# Side-chain chemistry of a minibinder against an NlpC/P60 protein

The surface that the binder covers on its target, an NlpC/P60 domain-containing protein from Streptosporangiaceae, consists mostly of loops, which present aromatic rings, basic side chains and exposed backbone. The 71-residue minibinder meets them with a β-sheet and a helix.

Target sequence: MPLKPIGAAEPARPGDPLTKSEPIPRPKDTPGQSAHSTPSDPTRPSTTETKRGQKAAEAALDQLGTAFSWGGGSATGPTRGIGRGSDTVGFDCSGLTLHAWAKAGVELGHYTGTQFRQGRRITLADLQVGDLVFFGGEDRDPTHVGLYIGEGIMVHAPKSGEVVKKTNFMDSSYYRPRYRGAVRP

Starting binder sequence: QRLIIKGYVLLSAKRFYVPDTKQWYYDFIFQRGKKVVTIHYPAAGENDDIEEIISALKEVIEEVVKDEKLQ

Computed backbone of the complex, before any changes:
Amino acid sequence: MPLKPIGAAEPARPGDPLTKSEPIPRPKDTPGQSAHSTPSDPTRPSTTETKRGQKAAEAALDQLGTAFSWGGGSATGPTRGIGRGSDTVGFDCSGLTLHAWAKAGVELGHYTGTQFRQGRRITLADLQVGDLVFFGGEDRDPTHVGLYIGEGIMVHAPKSGEVVKKTNFMDSSYYRPRYRGAVRP
Amino acid sequence: QRLIIKGYVLLSAKRFYVPDTKQWYYDFIFQRGKKVVTIHYPAAGENDDIEEIISALKEVIEEVVKDEKLQ
């Protein structure tokens, strides 16, 4: 079972979120926006790509309220974790995203670093529903992953003792400065 | 003295407190060639079970190695 960090692996800094810096462009999150895209434009999502992302997001949202469990999660649902998670059935951060994308027919590894390299790199401006968003780890593999659902919001399994929940990472003084980029599986 | 799992050598094991989560953690950093794996593991507090931790680290590294074809 791959290791997955909890959502708040490092302490939040006191003070304002990154809203005092130059704003990051808001991502597109409108369904069906690629319906008439040219087939050879790699920066525009296809209709199939958009539908897979929406299906992954629906699967993640179906898990709102499911317990966090370190090392938990599978293609088919929550599982008993490993190590410190062995007494809890649930998801860790990459277990949730793995589960969500399995429902869309895409197999992800159960480690944030694996998922960080499993697909196309997406700029913040081009984020779409279903994209994986990564945080933490400085110059190493990220320590946290969530699933983008639009409007700067992710669904994620944050840490032991919490449940799968929504978090606005773009307005977060903790997540915004720790953002490592996005991947579209 | 070194912990080695599937060719990954443990380079660093740091234990630290995260006030935001009110929990102790380990960051274990493993390396095999150019590949680096960081395992962020929740500590037990007063009594860390070293055998439990090593077993969990083995499971993670084995999964990472199994999934390397996905990267």
């Amino acid at each position: 079972m791959p290791l997955k960090p909890i959502g708040a692996a490092e302490p939040a800094r006191p003070g304002d979120p990154l809203t005092k810096s130059e704003p990051i462009p808001r991502p597109k999150d409108t369904p069906g926006q690629s319906a008439h895209s040219t087939p050879s434009d790699p920066t525009r999502p296809s209709t199939t790509e958009t539908k897979r992302g929406q299906k992954a997001a629906e699967a993640a949202l179906d898990q709102l309220g499911t317990a966090f469990s370190w090392g938990g999660g599978s293609a088919t649902g929550p599982t008993r974790g490993i190590g410190r998670g062995s007494d809890t059935v649930g998801f860790d951060c990459s277990g949730l995203t793995l589960h969500a994308w399995a429902k869309a027919g895409v197999e992800l590894g159960h480690y944030t670093g694996t998922q960080f390299r499993q697909g196309r790199r997406i700029t913040l401006a081009d984020l779409q529903v279903g994209d994986l968003v990564f945080f933490g780890g400085e110059d190493r593999d990220p320590t946290h992953v969530g699933l983008y659902i639009g409007e700067g919001i992710m669904v994620h399994a944050p840490k032991s003792g919490e449940v799968v929940k929504k978090t606005n990472f773009m307005d977060s003084s903790y997540y915004r400065p720790r953002y490592r980029g996005a991947v579209r599986p | 003295q070194r912990l080695i799992i599937k060719g990954y050598v443990l380079l660093s094991a740091k234990r630290f407190y995260v006030p935001d989560t009110k929990q102790w953690y380990y960051d274990f950093i493993f390396q095999r060639g150019k590949k680096v794996v960081t395992i962020h593991y929740p500590a037990a507090g007063e009594n860390d079970d070293i055998e439990e931790i090593i077993s969990a680290l083995k499971e993670v590294i084995e999964e990472v190695v199994k999934d390397e074809k996905l990267q």

All structures and changes in binding described here come from computation, not experiment. Each variant is made from and compared with the parent sequence, the best design up to that point.

## I29->V and A44->V

Binder I29, in the third strand, rests against target R140, and binder loop residue A44 against target R84. With valine at both, the variant is predicted to bind worse. Both contacts persist, and the binder shifts so that its D48 and E52 form salt bridges with R84. These contacts do not explain the decline.

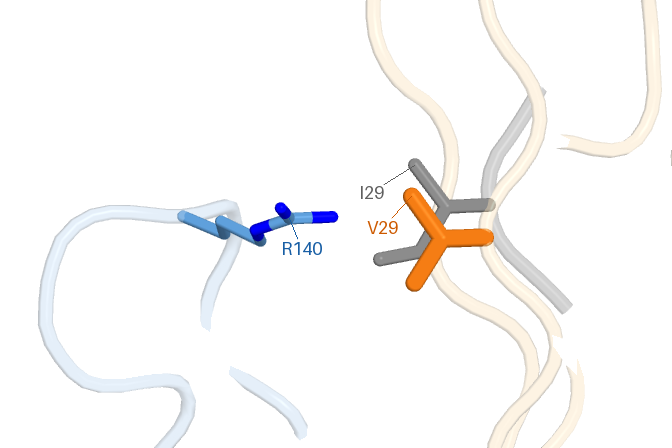
I29->V beside target R140, with the old side chain in gray, the new one in orange and the target in blue. The close-ups each come from a single predicted structure, whose polar contacts are dashed; the text follows the consensus of the predictions, so the two can differ.

## D27->L

Binder D27, in the third strand, forms a salt bridge with target R140. Predicted affinity falls sharply with leucine, and the binder can no longer be placed reliably. Leucine is similar in size but uncharged, so the lost charge pairing is a likely cause.

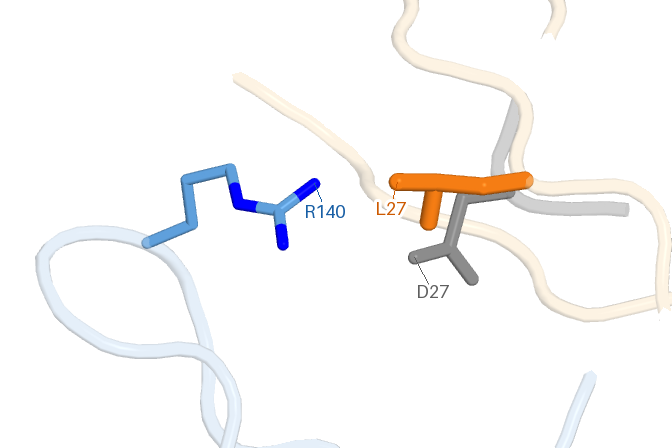
D27->L near target R140, laid onto the pose of the parent sequence.

## F16->W

Binder F16, in the second strand, has no lasting contact with the target. The tryptophan variant scores below the parent sequence. Its larger ring only grazes target P11 and the binder moves, suggesting that the bulk disturbs the fit for little return.

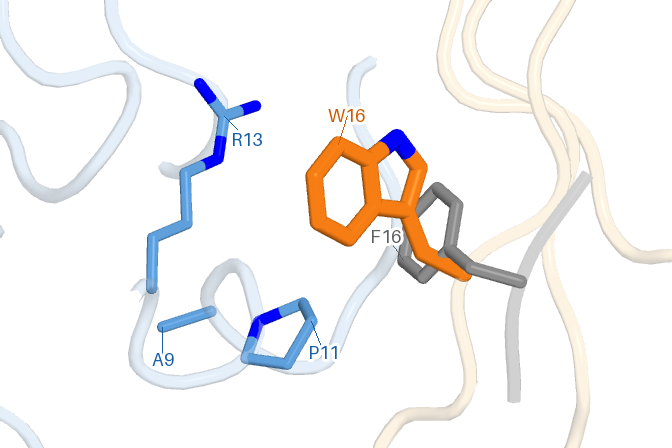
F16->W with target A9, P11 and R13.

## D20->Y

D20 lies in a binder loop without a regular partner on the target. With tyrosine here, the variant is predicted to bind far better and becomes the parent sequence. The ring lies against target Y174 and Y175, and the backbone of binder T21 gains a hydrogen bond to target K159. Aromatic packing probably outweighs the contacts that binder D67 and L70 lose with target G109 and E107.

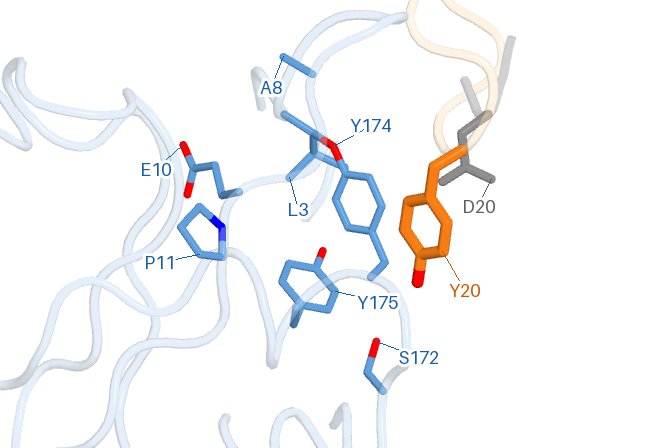
D20->Y among target residues including S172, Y174 and Y175.

## A43->K and D67->L

Binder loop residue A43 brushes target R84, while D67, in the helix, now contacts target T114. Together the substitutions are predicted to be very harmful. The binder shifts, with K43 still skimming R84 and L67 touching target G109 and T114. Lysine near arginine may be unfavorable, but its effect cannot be separated from the leucine's.

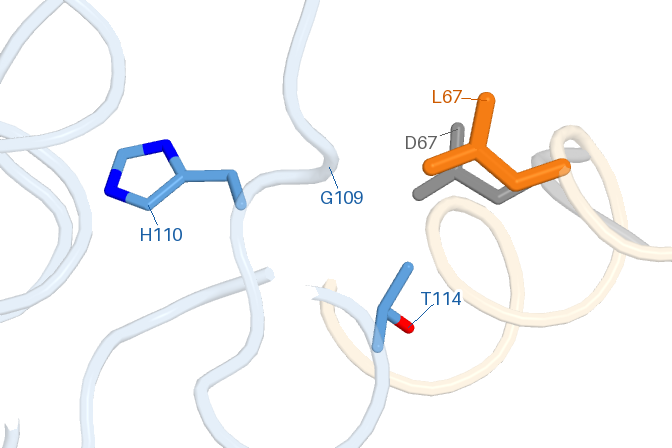
D67->L with target G109, H110 and T114.

## Y25->F and I39->V

In the binder's sheet, Y25 lightly touches target K159 and I39 leans on target W70. The variant is expected to be a weaker binder. F25 meets target L3 and V39 keeps W70, while binder A56 loses target I82. Valine may cover the tryptophan less fully, though the missing hydroxyl at position 25 could also matter.

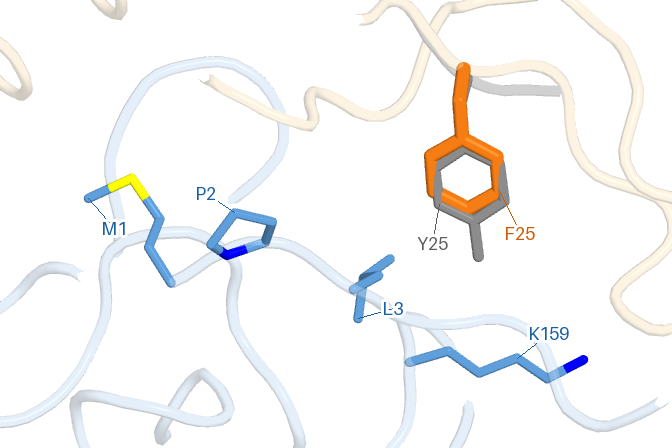
Y25->F with target M1, P2, L3 and K159.

## Q23->G and Y25->A

In the binder's third strand, Q23 hydrogen-bonds to the backbone of target S160, and Y25 just reaches target K159. This variant scores far below the parent sequence. Neither new residue keeps a stable contact, and the binder moves. Beyond the lost hydrogen bond, glycine and alanine may support the strand poorly.

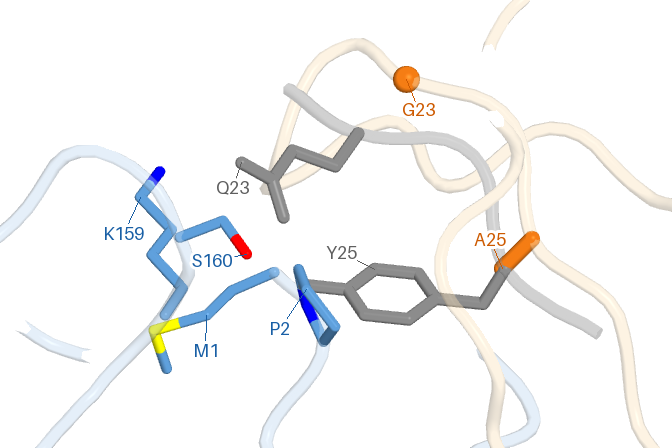
Q23->G and Y25->A with target M1, P2, K159 and S160.

## I29->K and P42->A

Binder I29 contacts target R140, and P42, in the fourth strand, sits against target W70 and R84. The variant is predicted to bind much worse, and no dependable model of the complex emerges. Lysine could repel R140, and alanine lacks proline's rigidity, but neither effect is isolated.

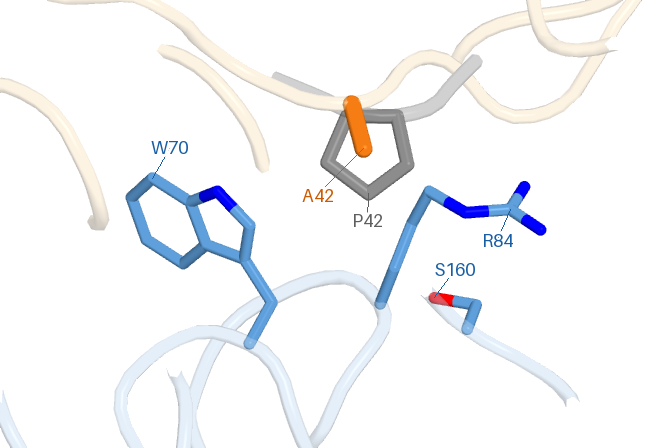
P42->A with target W70, R84 and S160.

## V37->I and P42->E

In the binder's fourth strand, V37 touches target Y111, and P42 touches target W70 and R84. The pair is predicted to be harmless but brings no gain, so it is not kept. I37 retains Y111, while E42 keeps W70, forms a salt bridge with R84 and hydrogen-bonds to target S160. Losses in the shifted complex, including the hold of binder Y41 on R84, may cancel these additions.

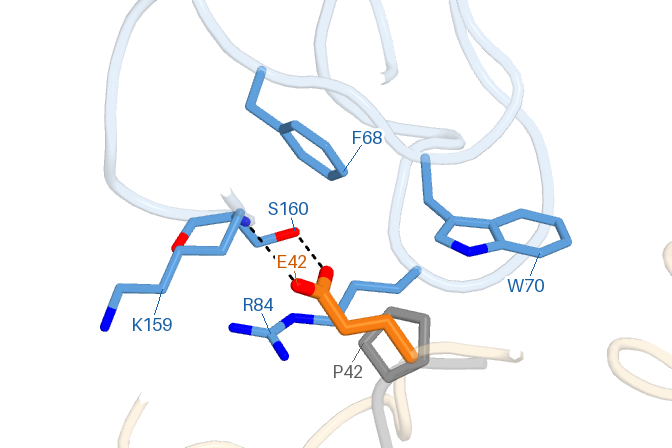
P42->E with target residues including W70, R84 and S160.

## I29->K and A44->L

Binder I29 and A44 lie against target R140 and R84, respectively. With lysine and leucine in their places, predicted affinity falls steeply. The binder repositions, and L44 stays on R84 while K29 hardly reaches R140. Both variants containing K29 fare badly, which is consistent with charge repulsion, although each carries a second substitution.

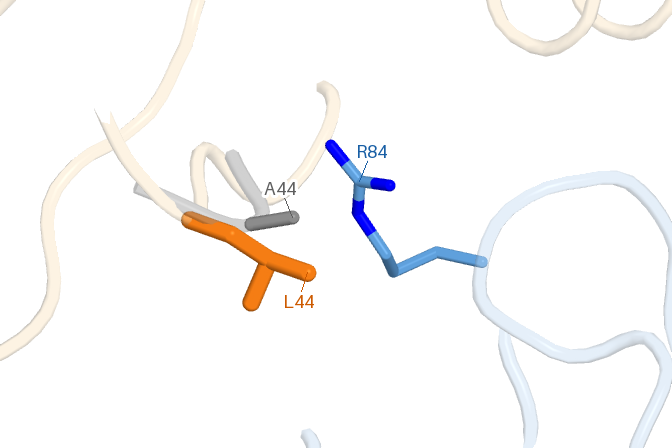
A44->L beside target R84.

## Y41->W and E63->S

Binder Y41, in the fourth strand, contacts target W70, G83 and R84 and hydrogen-bonds to the R84 backbone; E63, in the helix, touches target H110. A much weaker binder is expected from this pair. W41 keeps the packing but not the hydrogen bond, S63 scarcely meets H110, and binder P42 and A44 slip off R84. Either substitution could be responsible.

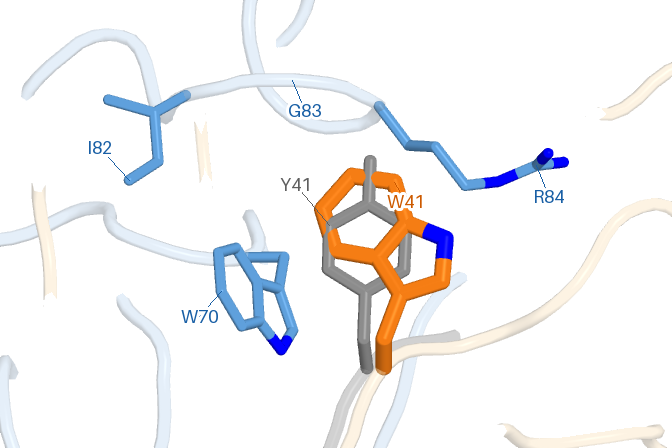
Y41->W with target W70, I82, G83 and R84.

## T21->F

Binder loop residue T21 rests on target K159 and hydrogen-bonds to it through its own backbone. Phenylalanine leaves predicted affinity about the same, and the parent sequence stands. The ring contacts K159 and target Y174, but the hydrogen bond disappears as the binder shifts, so gains and losses plausibly balance.

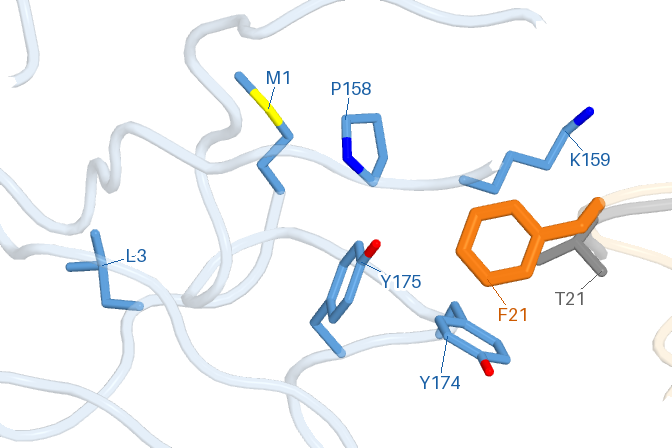
T21->F with target residues including K159, Y174 and Y175.

## F16->L and Q23->E

Binder F16 has no consistent partner, whereas Q23 bonds to the backbone of target S160. The variant is predicted to bind far worse. L16 remains unengaged, E23 touches target K159 without the S160 bond, and binder Y20 loses target Y175. Glutamate cannot donate a hydrogen bond as glutamine does, a plausible cause, though L16 may contribute.

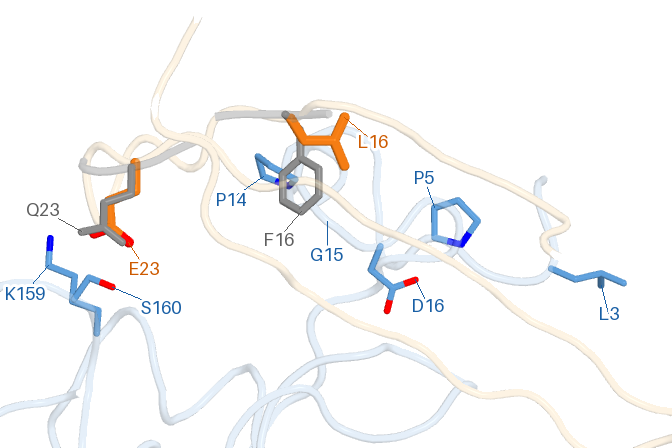
F16->L and Q23->E with target residues including K159 and S160.

## T38->M and H40->F

The backbones of binder T38 and H40, in the fourth strand, hydrogen-bond to target Y111 and W70, respectively. H40 also touches target P2 and T143 and bonds to the backbone of target L3. The substitutions are predicted to be severely harmful, leaving the binder's placement uncertain. Larger nonpolar side chains may keep this strand from approaching closely enough to bond.

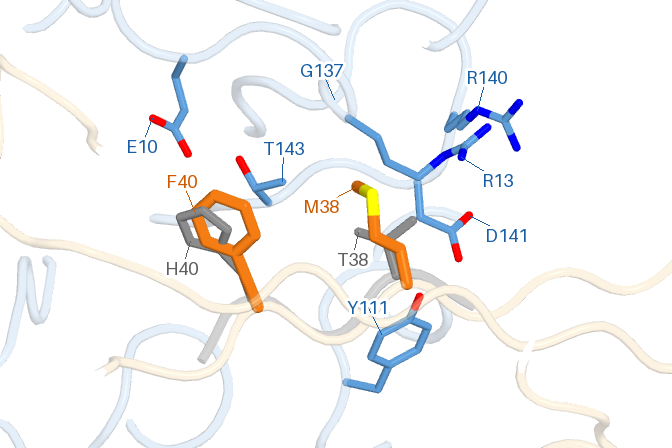
T38->M and H40->F with target residues including Y111, R140 and T143.

## E59->I and E63->R

On the binder's helix, E59 lies against target I82 and E63 against target H110. Predicted affinity rises, and this variant becomes the parent sequence. I59 gives I82 a nonpolar partner, while R63 keeps the H110 contact and hydrogen-bonds to both H110 and the backbone of target G71. Either may help, evidently enough to offset binder D67 approaching the like-charged target E107.

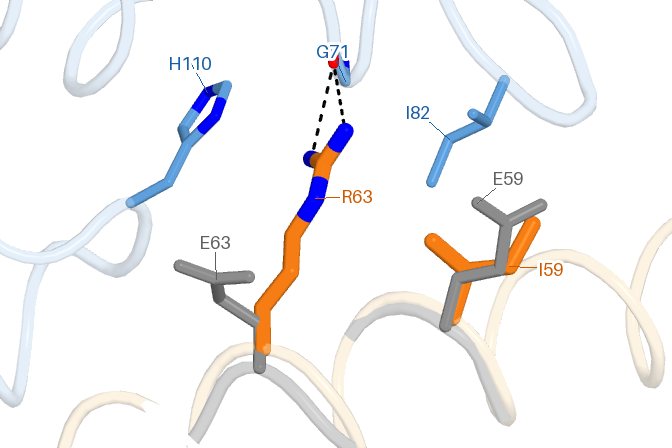
E59->I and E63->R with target G71, I82 and H110.

## V60->Y and V64->Y

Binder helix residues V60 and V64 contact target W70 and Y111, respectively. The double tyrosine variant scores level with the parent sequence and is not carried forward. Y60 touches W70 and target I82, while Y64 leaves Y111 for target G71, I82 and H110. Y64 bonds to the G71 backbone as binder R63 loses that bond, suggesting an exchange of contacts with no net benefit.

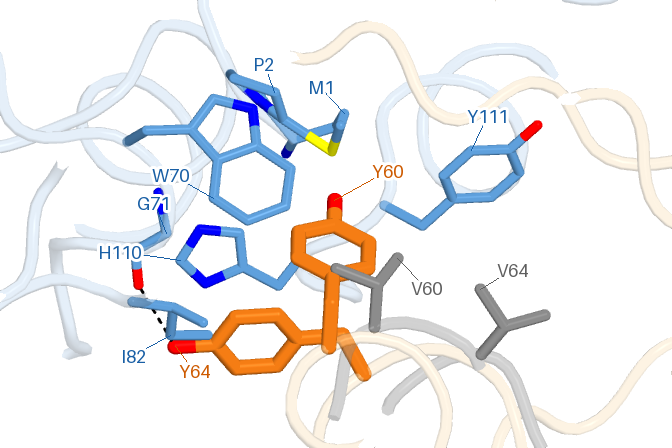
V60->Y and V64->Y with target residues including W70, G71, I82, H110 and Y111.

## The resulting design and its interface

The best design overall carries D20->Y, E59->I and E63->R. It is predicted to bind far better than the starting sequence, and its interface is modelled with confidence.

Final binder sequence: QRLIIKGYVLLSAKRFYVPYTKQWYYDFIFQRGKKVVTIHYPAAGENDDIEEIISALKIVIERVVKDEKLQ

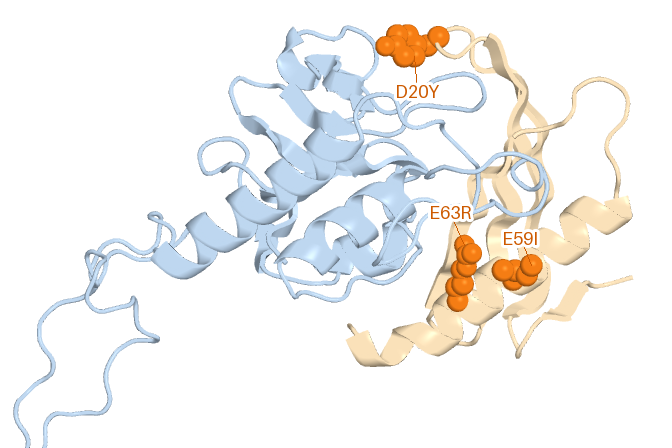
The whole complex, with the target in pale blue, the binder in pale orange and the side chains that differ from the start as orange spheres.

The predictions favor a binder whose fourth strand lies closely along target Y111, W70 and R84. Binder T38 and H40 supply backbone hydrogen bonds, V37 and I39 nonpolar packing, and Y41 both a ring and a hydrogen bond. Around this core, the clearest preference is for tyrosine at binder position 20, against target Y174 and Y175. Paired substitutions also point, less directly, to a hydrogen-bond donor at position 23 for target S160, isoleucine at 29 for target R140, and a nonpolar residue at 59 with arginine at 63 for target I82, G71 and H110.

The predictions disfavor tryptophan at binder position 16 and leucine at 27, although the starting D27 salt bridge is absent from the final interface. They also weigh against variants that place lysine near target R140 or R84, strip side chains from the third strand, or enlarge positions 38, 40 and 41. Variants with new contacts at positions 21, 42, 60 and 64 are tolerated without predicted gain, so an added contact is best judged together with those it displaces.